Swapping residues in a nanobody against an Rrf2 family regulator

Our target is an Rrf2 family transcriptional regulator from Bdellovibrio.

Here is its sequence: MLDQRFAASVHIMTLLAYHAGELMTSEKLAESIRTNPTVVRRLLAKLVDAGLVESFKGKAGGVRIAKTAKEVSLKDIYKAVSDKALVNCRESEPQKLCKVSCSISKLFSEVADGMEASSMSYLSKVKLSDITSKV

And here is the starting nanobody, numbered sequentially along the chain: ELQLVESGGGLVQAGGSLTVSCAASGRRIDRINIGWSRQAPGKERELVAGIFGYGSTRYADTVKGRFTISRDNAKNTLYLQMNSLKPEDTAMYYCAAFRMVDGRPELIYWGQGTQVTVSG

Co-folded model of the target and the binder:
């Protein structure tokens, strides 16, 4: 739930949306966010891979937002940079499980799926423009 | 690591239709830009259809209105429906991950391809 990568990515996207049309480097973004440029480059790669950011090669290169802030949801950002669900479930090998352990793992998986769906529904309703308008 | 396996190519008559598919593993296709690139003999590769991680689609002018890209996120599978096929659509079709660089799609990874041959 408290995903540092998600929070940093929202911050990156907010800066890029605020400076739409400008090319920003990972160093300049890291300075503004006060975090390691290597972390910023890793997150930018994921945002580029998802189409939220476009990159420009060369010494004068950098990145910029690929869509307007009104068209980007927090769900879009979360899915781009998160490798796993908000709630994780464990899985056990069945031949050694008691009946109760198998039942609990499945029930918790269903709960986790429900929580994930609710969180994604909420994040899809929050647009990046909702954030940029308040800074 | 992303792996992409294309299938569904074949021989089809001009004016006909064909669907090609791409089974993906290693990454979720709804979290990356993925699409279809084609290469005919003696021609450069061309991204003919793409779907961005966030869901919007992009088509080359040469196929706009005839081709439809879609994905099934539950099956982690990408599709290309090709209608009103022309002989000039004859090519090897690759499922490919891409990114936008300098305003243009740049392929990062692609599968083995599936051959589509349009006769007539």
């Amino acid at each position: 739930m408290l995903d540092q990568r998600f929070a940093a990515s929202v911050h990156i996207m907010t800066l890029l949306a605020y400076h739409a049309g400008e090319l920003m480097t990972s160093e300049k973004l890291a300075e503004s966010i006060r975090t390691n440029p290597t972390v910023v480059r890793r997150l930018l790669a994921k945002l580029v891979d998802a189409g939220l950011v476009e990159s420009f090669k060369g010494k004068a290169g950098g990145v910029r937002i690929a869509k307007t802030a009104k068209e980007v949801s927090l769900k879009d950002i979360y899915k781009a940079v998160s490798d796993k669900a908000l709630v994780n479930c464990r899985e056990s090998e069945p031949q050694k499980l008691c009946k109760v352990s198998c039942s609990i793992s499945k029930l918790f998986s269903e709960v986790a799926d429900g929580m994930e769906a609710s969180s994604m529904s909420y994040l899809s309703k929050v647009k990046l423009s909702d954030i940029t308008s308040k800074v | 690591e992303l792996q992409l396996v294309e299938s569904g190519g074949g021989l089809v008559q001009a004016g006909g239709s064909l669907t090609v598919s791409c089974a993906a593993s290693g990454r979720r296709i709804d979290r990356i830009n993925i699409g279809w690139s084609r290469q005919a003999p003696g021609k450069e590769r061309e991204l003919v259809a793409g779907i961005f991680g966030y869901g919007s689609t992009r088509y080359a002018d040469t196929v706009k209105g005839r081709f439809t890209i879609s994905r099934d996120n539950a099956k982690n599978t990408l599709y290309l429906q090709m209608n009103s096929l022309k002989p000039e659509d004859t090519a090897m079709y690759y499922c490919a991950a891409f990114r936008m660089v300098d305003g243009r799609p740049e392929l990062i990874y692609w599968g083995q391809g599936t051959q589509v041959t349009v006769s007539g």

Every structure and binding effect here is computed rather than measured, and may be mistaken.

1. We begin with F52L, in the nanobody's CDR2, and get a far poorer predicted binder. Phe52 only grazes the target's Ala50 and Gly51, yet with leucine there the nanobody cannot be placed reliably on the target. Such light contact doesn't explain the loss, although the aromatic ring may help support the neighboring loops. The starting sequence remains our working design.

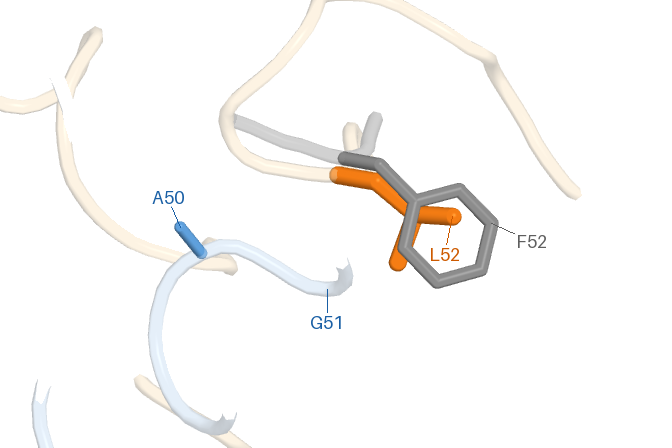
F52L beside target Ala50 and Gly51, with the old side chain in gray, the new one in orange and target residues in blue. Throughout, dashed lines are the polar contacts of just the one model drawn; the description keeps to bonds found in a majority of the models.

2. Next comes N33A, in CDR1, which is predicted to destabilize the complex severely. The binder's Asn33 hydrogen-bonds to the backbone of target Val48, Asp49 and Gly51, rests against Ala50, and pairs its own backbone with that of Asp49. The alanine variant has no dependable binding geometry. A methyl group cannot form hydrogen bonds, so the missing polar group is a likely cause.

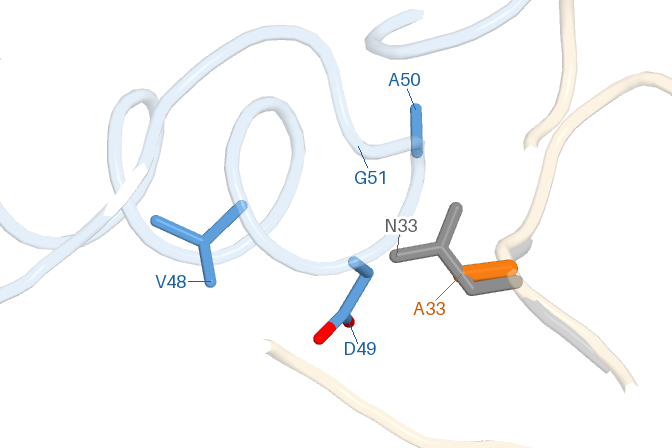
N33A with target Val48, Asp49, Ala50 and Gly51.

3. Over in CDR3, D102Y is computed to be strongly unfavorable. Our Asp102 makes a main-chain hydrogen bond with Ser55, on a target strand, and also bonds to the backbone of Lys57. With tyrosine, the arrangement of the complex becomes uncertain. Tyrosine has the same backbone atoms to offer, so perhaps its bulky ring disturbs the loop shape that presents them.

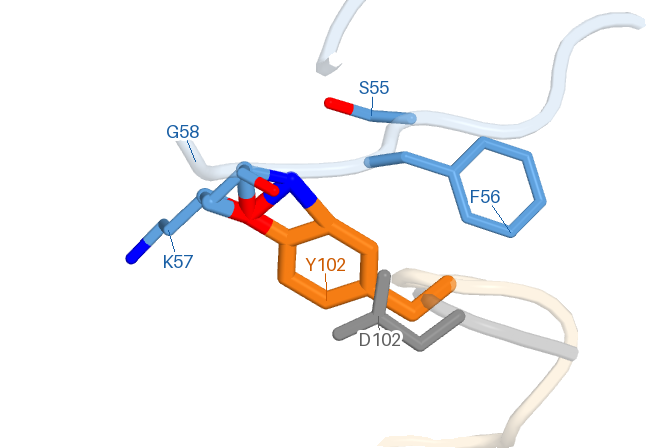
D102Y alongside target Ser55, Phe56, Lys57 and Gly58.

4. This round tries Y54Q, in CDR2, and the result is a much poorer predicted binder. The nanobody's Tyr54 lies against Gly51, Leu52 and Lys67, all in target loops, whereas the glutamine variant finds no convincing fit. Glutamine is polar and flexible, and it probably cannot cover that patch as a broad, flat ring does.

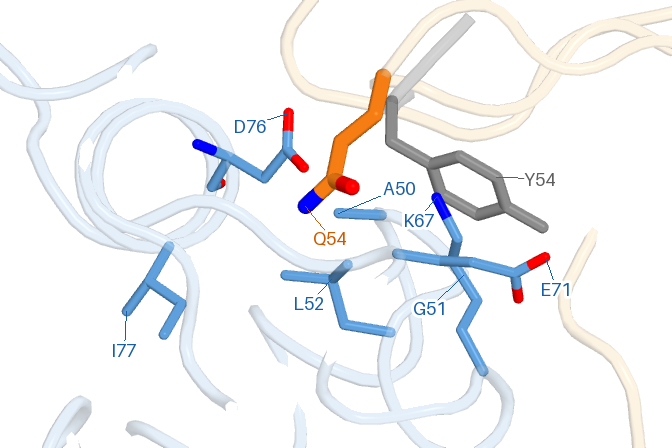
Y54Q laid onto the working design's pose, among target residues including Gly51, Leu52, Lys67 and Asp76.

5. We return to CDR1 for N33D, a swap computed to be unfavorable. Aspartate has nearly the shape of asparagine, but the contacts with the target's Val48 to Gly51 stretch give way to an uncertain placement. Think about the chemistry: an amide that donates hydrogen bonds becomes a carboxylate that only accepts them. That plausibly suits neither the target's backbone carbonyls nor its negatively charged Asp49.

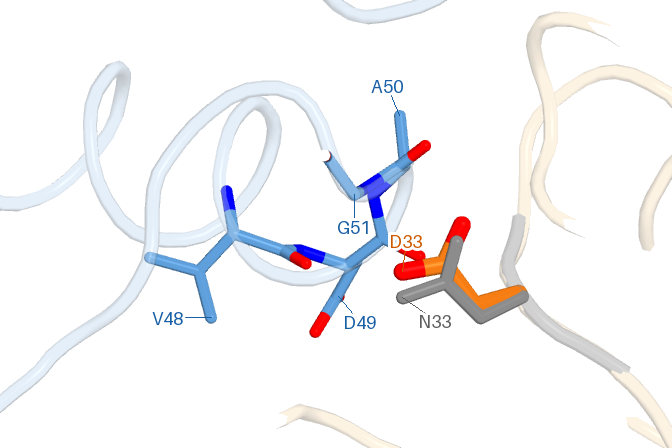
N33D overlaid on the working design's pose, with target Val48 through Gly51.

6. What about R99K, in CDR3? It is predicted to destabilize the complex greatly. The binder's Arg99 leans on Val48 and forms a salt bridge with Asp49, both in a target helix. Lysine keeps the positive charge, yet no trustworthy complex emerges. Charge alone appears insufficient here, and the shape and hydrogen-bonding geometry of the side chain may matter more.

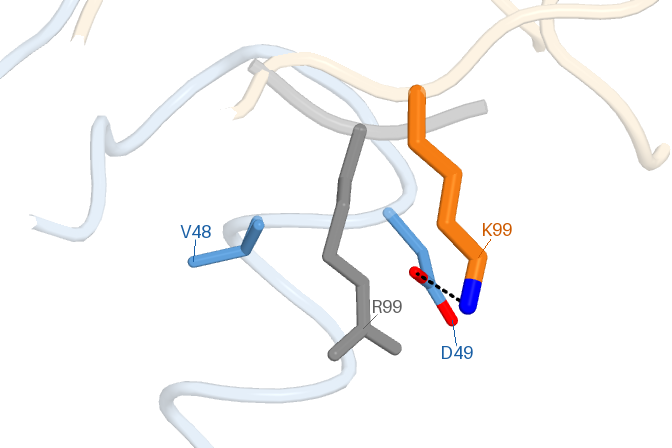
R99K next to target Val48 and Asp49.

7. Further along CDR3, E106L gives a far poorer predicted binder. In the working design, Glu106 forms a salt bridge with the target's Lys57; with leucine, the binding mode is unresolved. A hydrocarbon side chain offers nothing to the lysine's charged tip, so losing that pairing is the natural explanation.

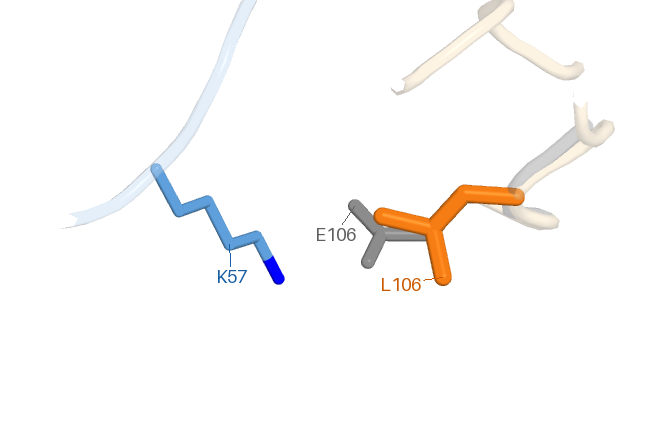
E106L superimposed on the working design's pose, with target Lys57.

8. Now we take I32R, in CDR1, and it is computed to be highly unfavorable. Our Ile32 makes only glancing contact with target Asp49 and Ala50. You might expect an arginine to reach for that aspartate, but the variant has no well-defined position on the target. One possibility is that isoleucine helps organize CDR1 in a way that a long, charged side chain cannot.

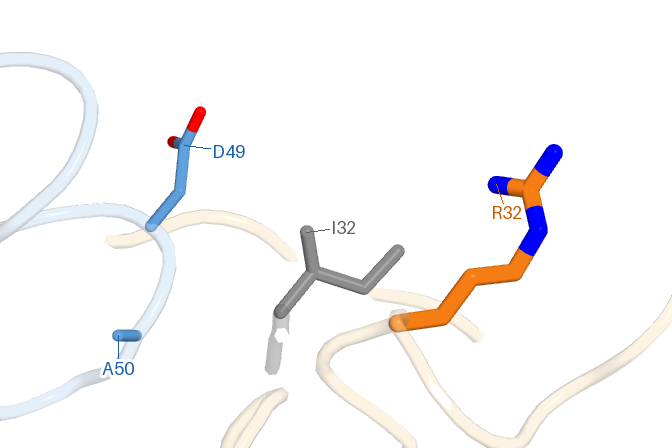
I32R near target Asp49 and Ala50.

9. At the same position, I32H makes a much poorer predicted binder. Isoleucine's faint contact with target Asp49 and Ala50 again gives way to a doubtful placement. Histidine is shorter than arginine and mostly neutral, so length and charge are unlikely to be the whole story. The contacts don't settle it, but both results fit a preference for a branched, hydrophobic residue.

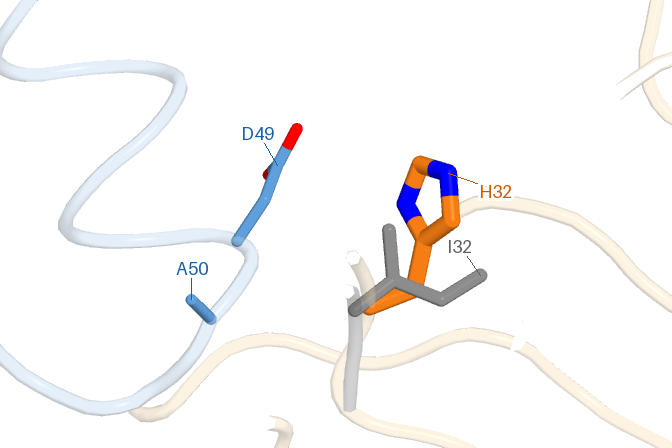
I32H laid onto the working design's pose, beside target Asp49 and Ala50.

10. The swap I108T, in CDR3, is predicted to stabilize the complex. The binder's Ile108 just brushes target Asp49, and Thr108 has no persistent contact with the target at all, so direct interactions don't account for the gain. A smaller, more polar residue may simply sit more comfortably at this edge of the interface. We carry Thr108 forward in the working design.

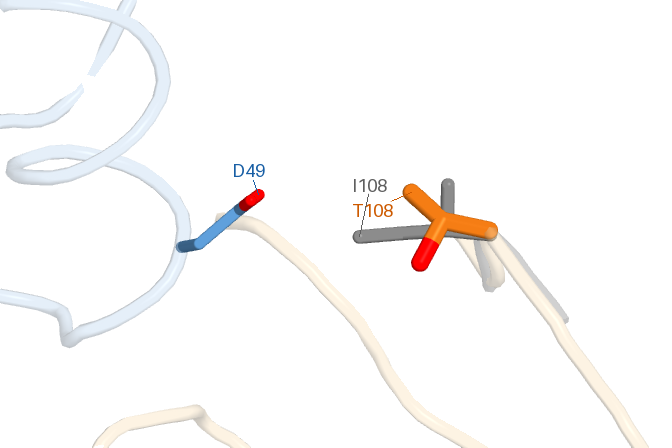
I108T with target Asp49.

11. On that background, R27Y in CDR1 is computed to be very unfavorable. The nanobody's Arg27 forms a salt bridge with target Asp49, and once it becomes tyrosine we cannot say with confidence how the partners meet. Tyrosine can donate a hydrogen bond but carries no positive charge, which suggests that the ionic pairing matters at this position. Arg27 stays.

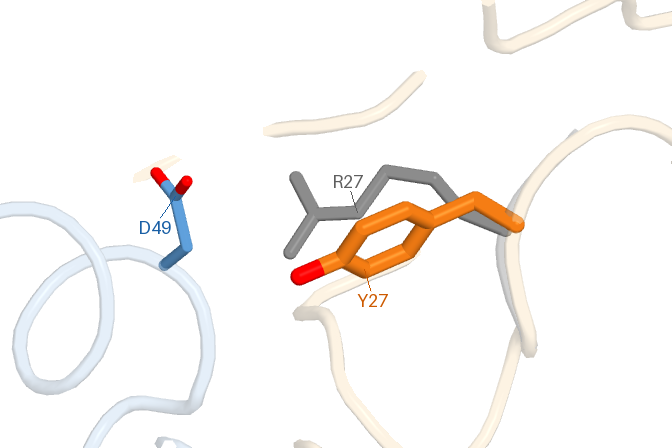
R27Y overlaid on the working design's pose, near target Asp49.

12. Back in CDR3, R99H yields a better predicted binder. In the current working design, Arg99 rests against target Val48 but no longer shows its salt bridge to Asp49. His99 keeps the Val48 contact and adds a hydrogen bond to Asp49. Elsewhere, the binder's Arg31 stops packing against target Lys79, and its Asn33 loses a hydrogen bond to the Asp49 backbone. Remembering the lysine result, we can infer that a compact, rigid ring positions its donor better than a flexible chain does. His99 joins Thr108 in the working design.

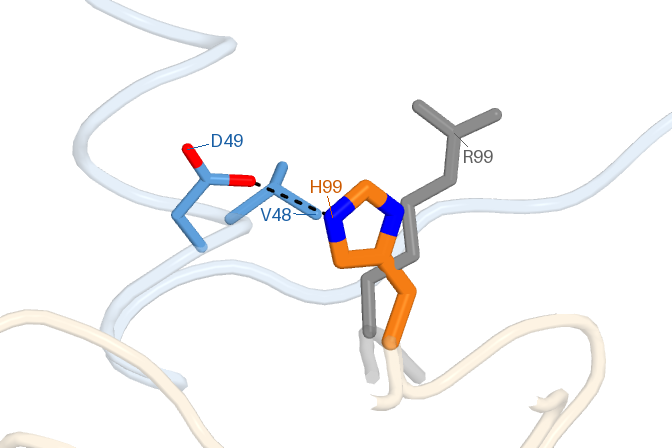
R99H beside target Val48 and Asp49.

13. We turn to G53A, in CDR2, which is predicted to destabilize the complex sharply. Our Gly53 hydrogen-bonds to target Ala50, main chain to main chain, while the alanine variant settles into no clear binding mode. So close an approach may leave no room for a methyl group, or the loop may need a backbone conformation that glycine adopts more easily. We keep the glycine.

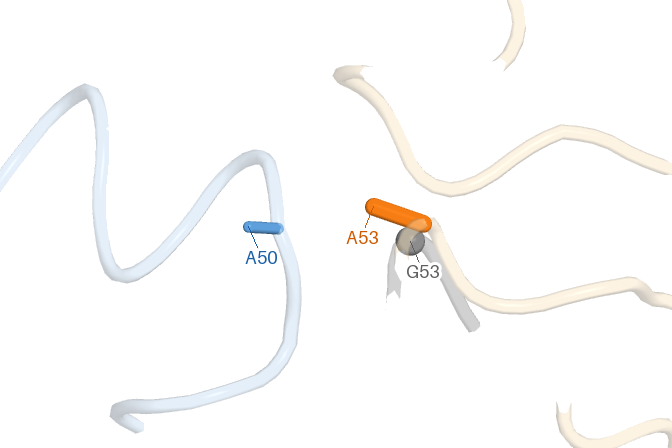
G53A with target Ala50.

14. This round brings N33S, in CDR1, and the swap is computed to be favorable. At this stage, Asn33 sits against target Ala50, bonds to the backbone of Gly51 and pairs its main chain with that of Asp49. Ser33 retains the main-chain pairing and trades the other contacts for hydrogen bonds to the backbone of Asp49 and Ala50. Serine and asparagine have side chains that can donate a hydrogen bond, unlike alanine and aspartate, and the shorter serine may fit this version of the interface more neatly. The working design takes on Ser33.

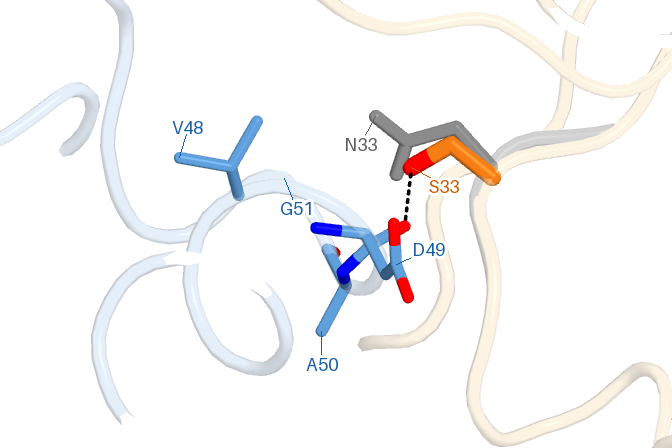
N33S among target Val48, Asp49, Ala50 and Gly51.

15. With V101P, in CDR3, we get a far poorer predicted binder. The nanobody's Val101 nestles against target Lys57, and the proline variant cannot be positioned with any assurance. Notice that its neighbors, Met100 and Asp102, both make backbone hydrogen bonds to target Ser55. Proline restricts the backbone and could pull that segment out of alignment. Valine is retained.

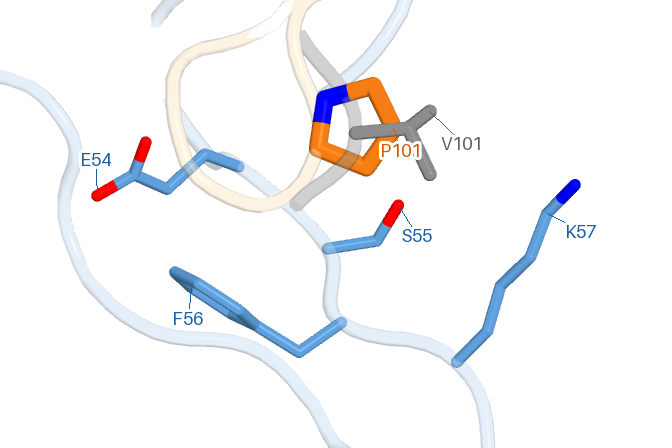
V101P superimposed on the working design's pose, with target Glu54, Ser55, Phe56 and Lys57.

16. Staying at that position, V101Y is computed to be strongly unfavorable. Where valine touches target Lys57, tyrosine lies against both Lys57 and Ser55, so the contacts alone don't explain the loss. Taken with proline, this suggests that a compact, beta-branched residue best supports the segment running along the target strand. Touching more of the target need not improve a design, and we leave this swap behind.

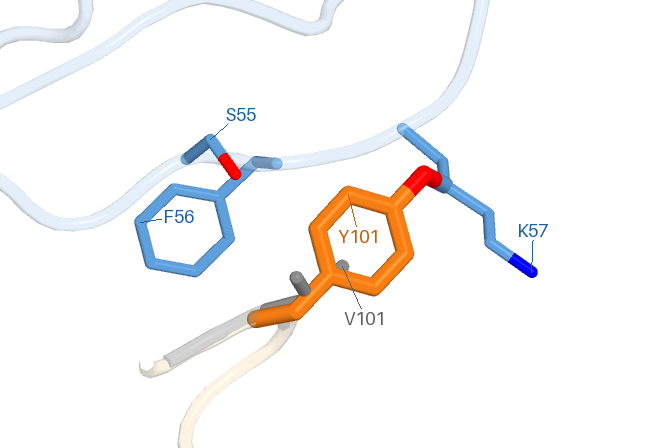
V101Y alongside target Ser55, Phe56 and Lys57.

The best design overall combines I108T, R99H and N33S. It is a far better predicted binder than the starting nanobody, and its interface is modelled with confidence.

Here is its sequence: ELQLVESGGGLVQAGGSLTVSCAASGRRIDRISIGWSRQAPGKERELVAGIFGYGSTRYADTVKGRFTISRDNAKNTLYLQMNSLKPEDTAMYYCAAFHMVDGRPELTYWGQGTQVTVSG

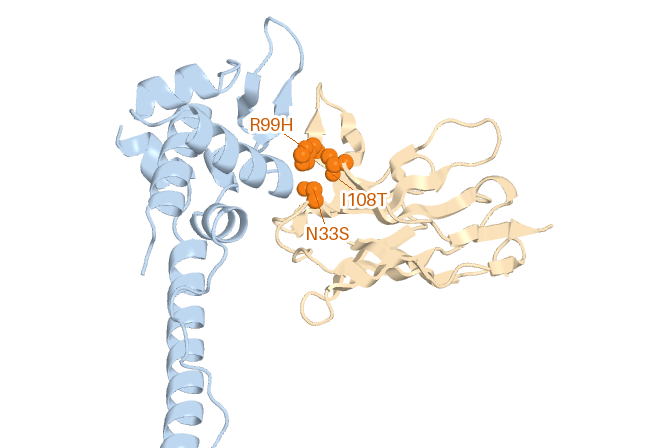
The whole final complex, with the target in pale blue, the binder in pale orange and the side chains changed by N33S, R99H and I108T as orange spheres.

So what does this target want from a binder? Around its Val48 to Gly51 stretch, the predictions favor a positive Arg27 and a compact, hydrogen-bonding His99 facing Asp49, with a small, neutral donor, Ser33, addressing the backbone. In CDR2, they favor Gly53 for a close approach to target Ala50, and an aromatic Tyr54 spread across target Gly51, Leu52, Lys67 and Asp76.

Along the target's strand, they favor backbone pairing from the binder's Met100 and Asp102 to Ser55, with a branched Val101 and an acidic Glu106 meeting target Lys57. The binder's Asp30 also pairs with target Lys79, and its Arg31 bonds to the Ser82 backbone while sitting near the like charge of Lys79, though neither binder position is tested here.

At the margins, the predictions favor keeping the nanobody's Ile32 and Phe52, however lightly they touch, and choosing threonine over isoleucine at 108. They argue against removing the charges at binder positions 27 and 106, losing the donor at 33 or the ring at 54, adding bulk at 53, 101 or 102, and placing proline at 101. They also caution against trusting a swap because it looks conservative, as lysine at 99 and aspartate at 33 both do.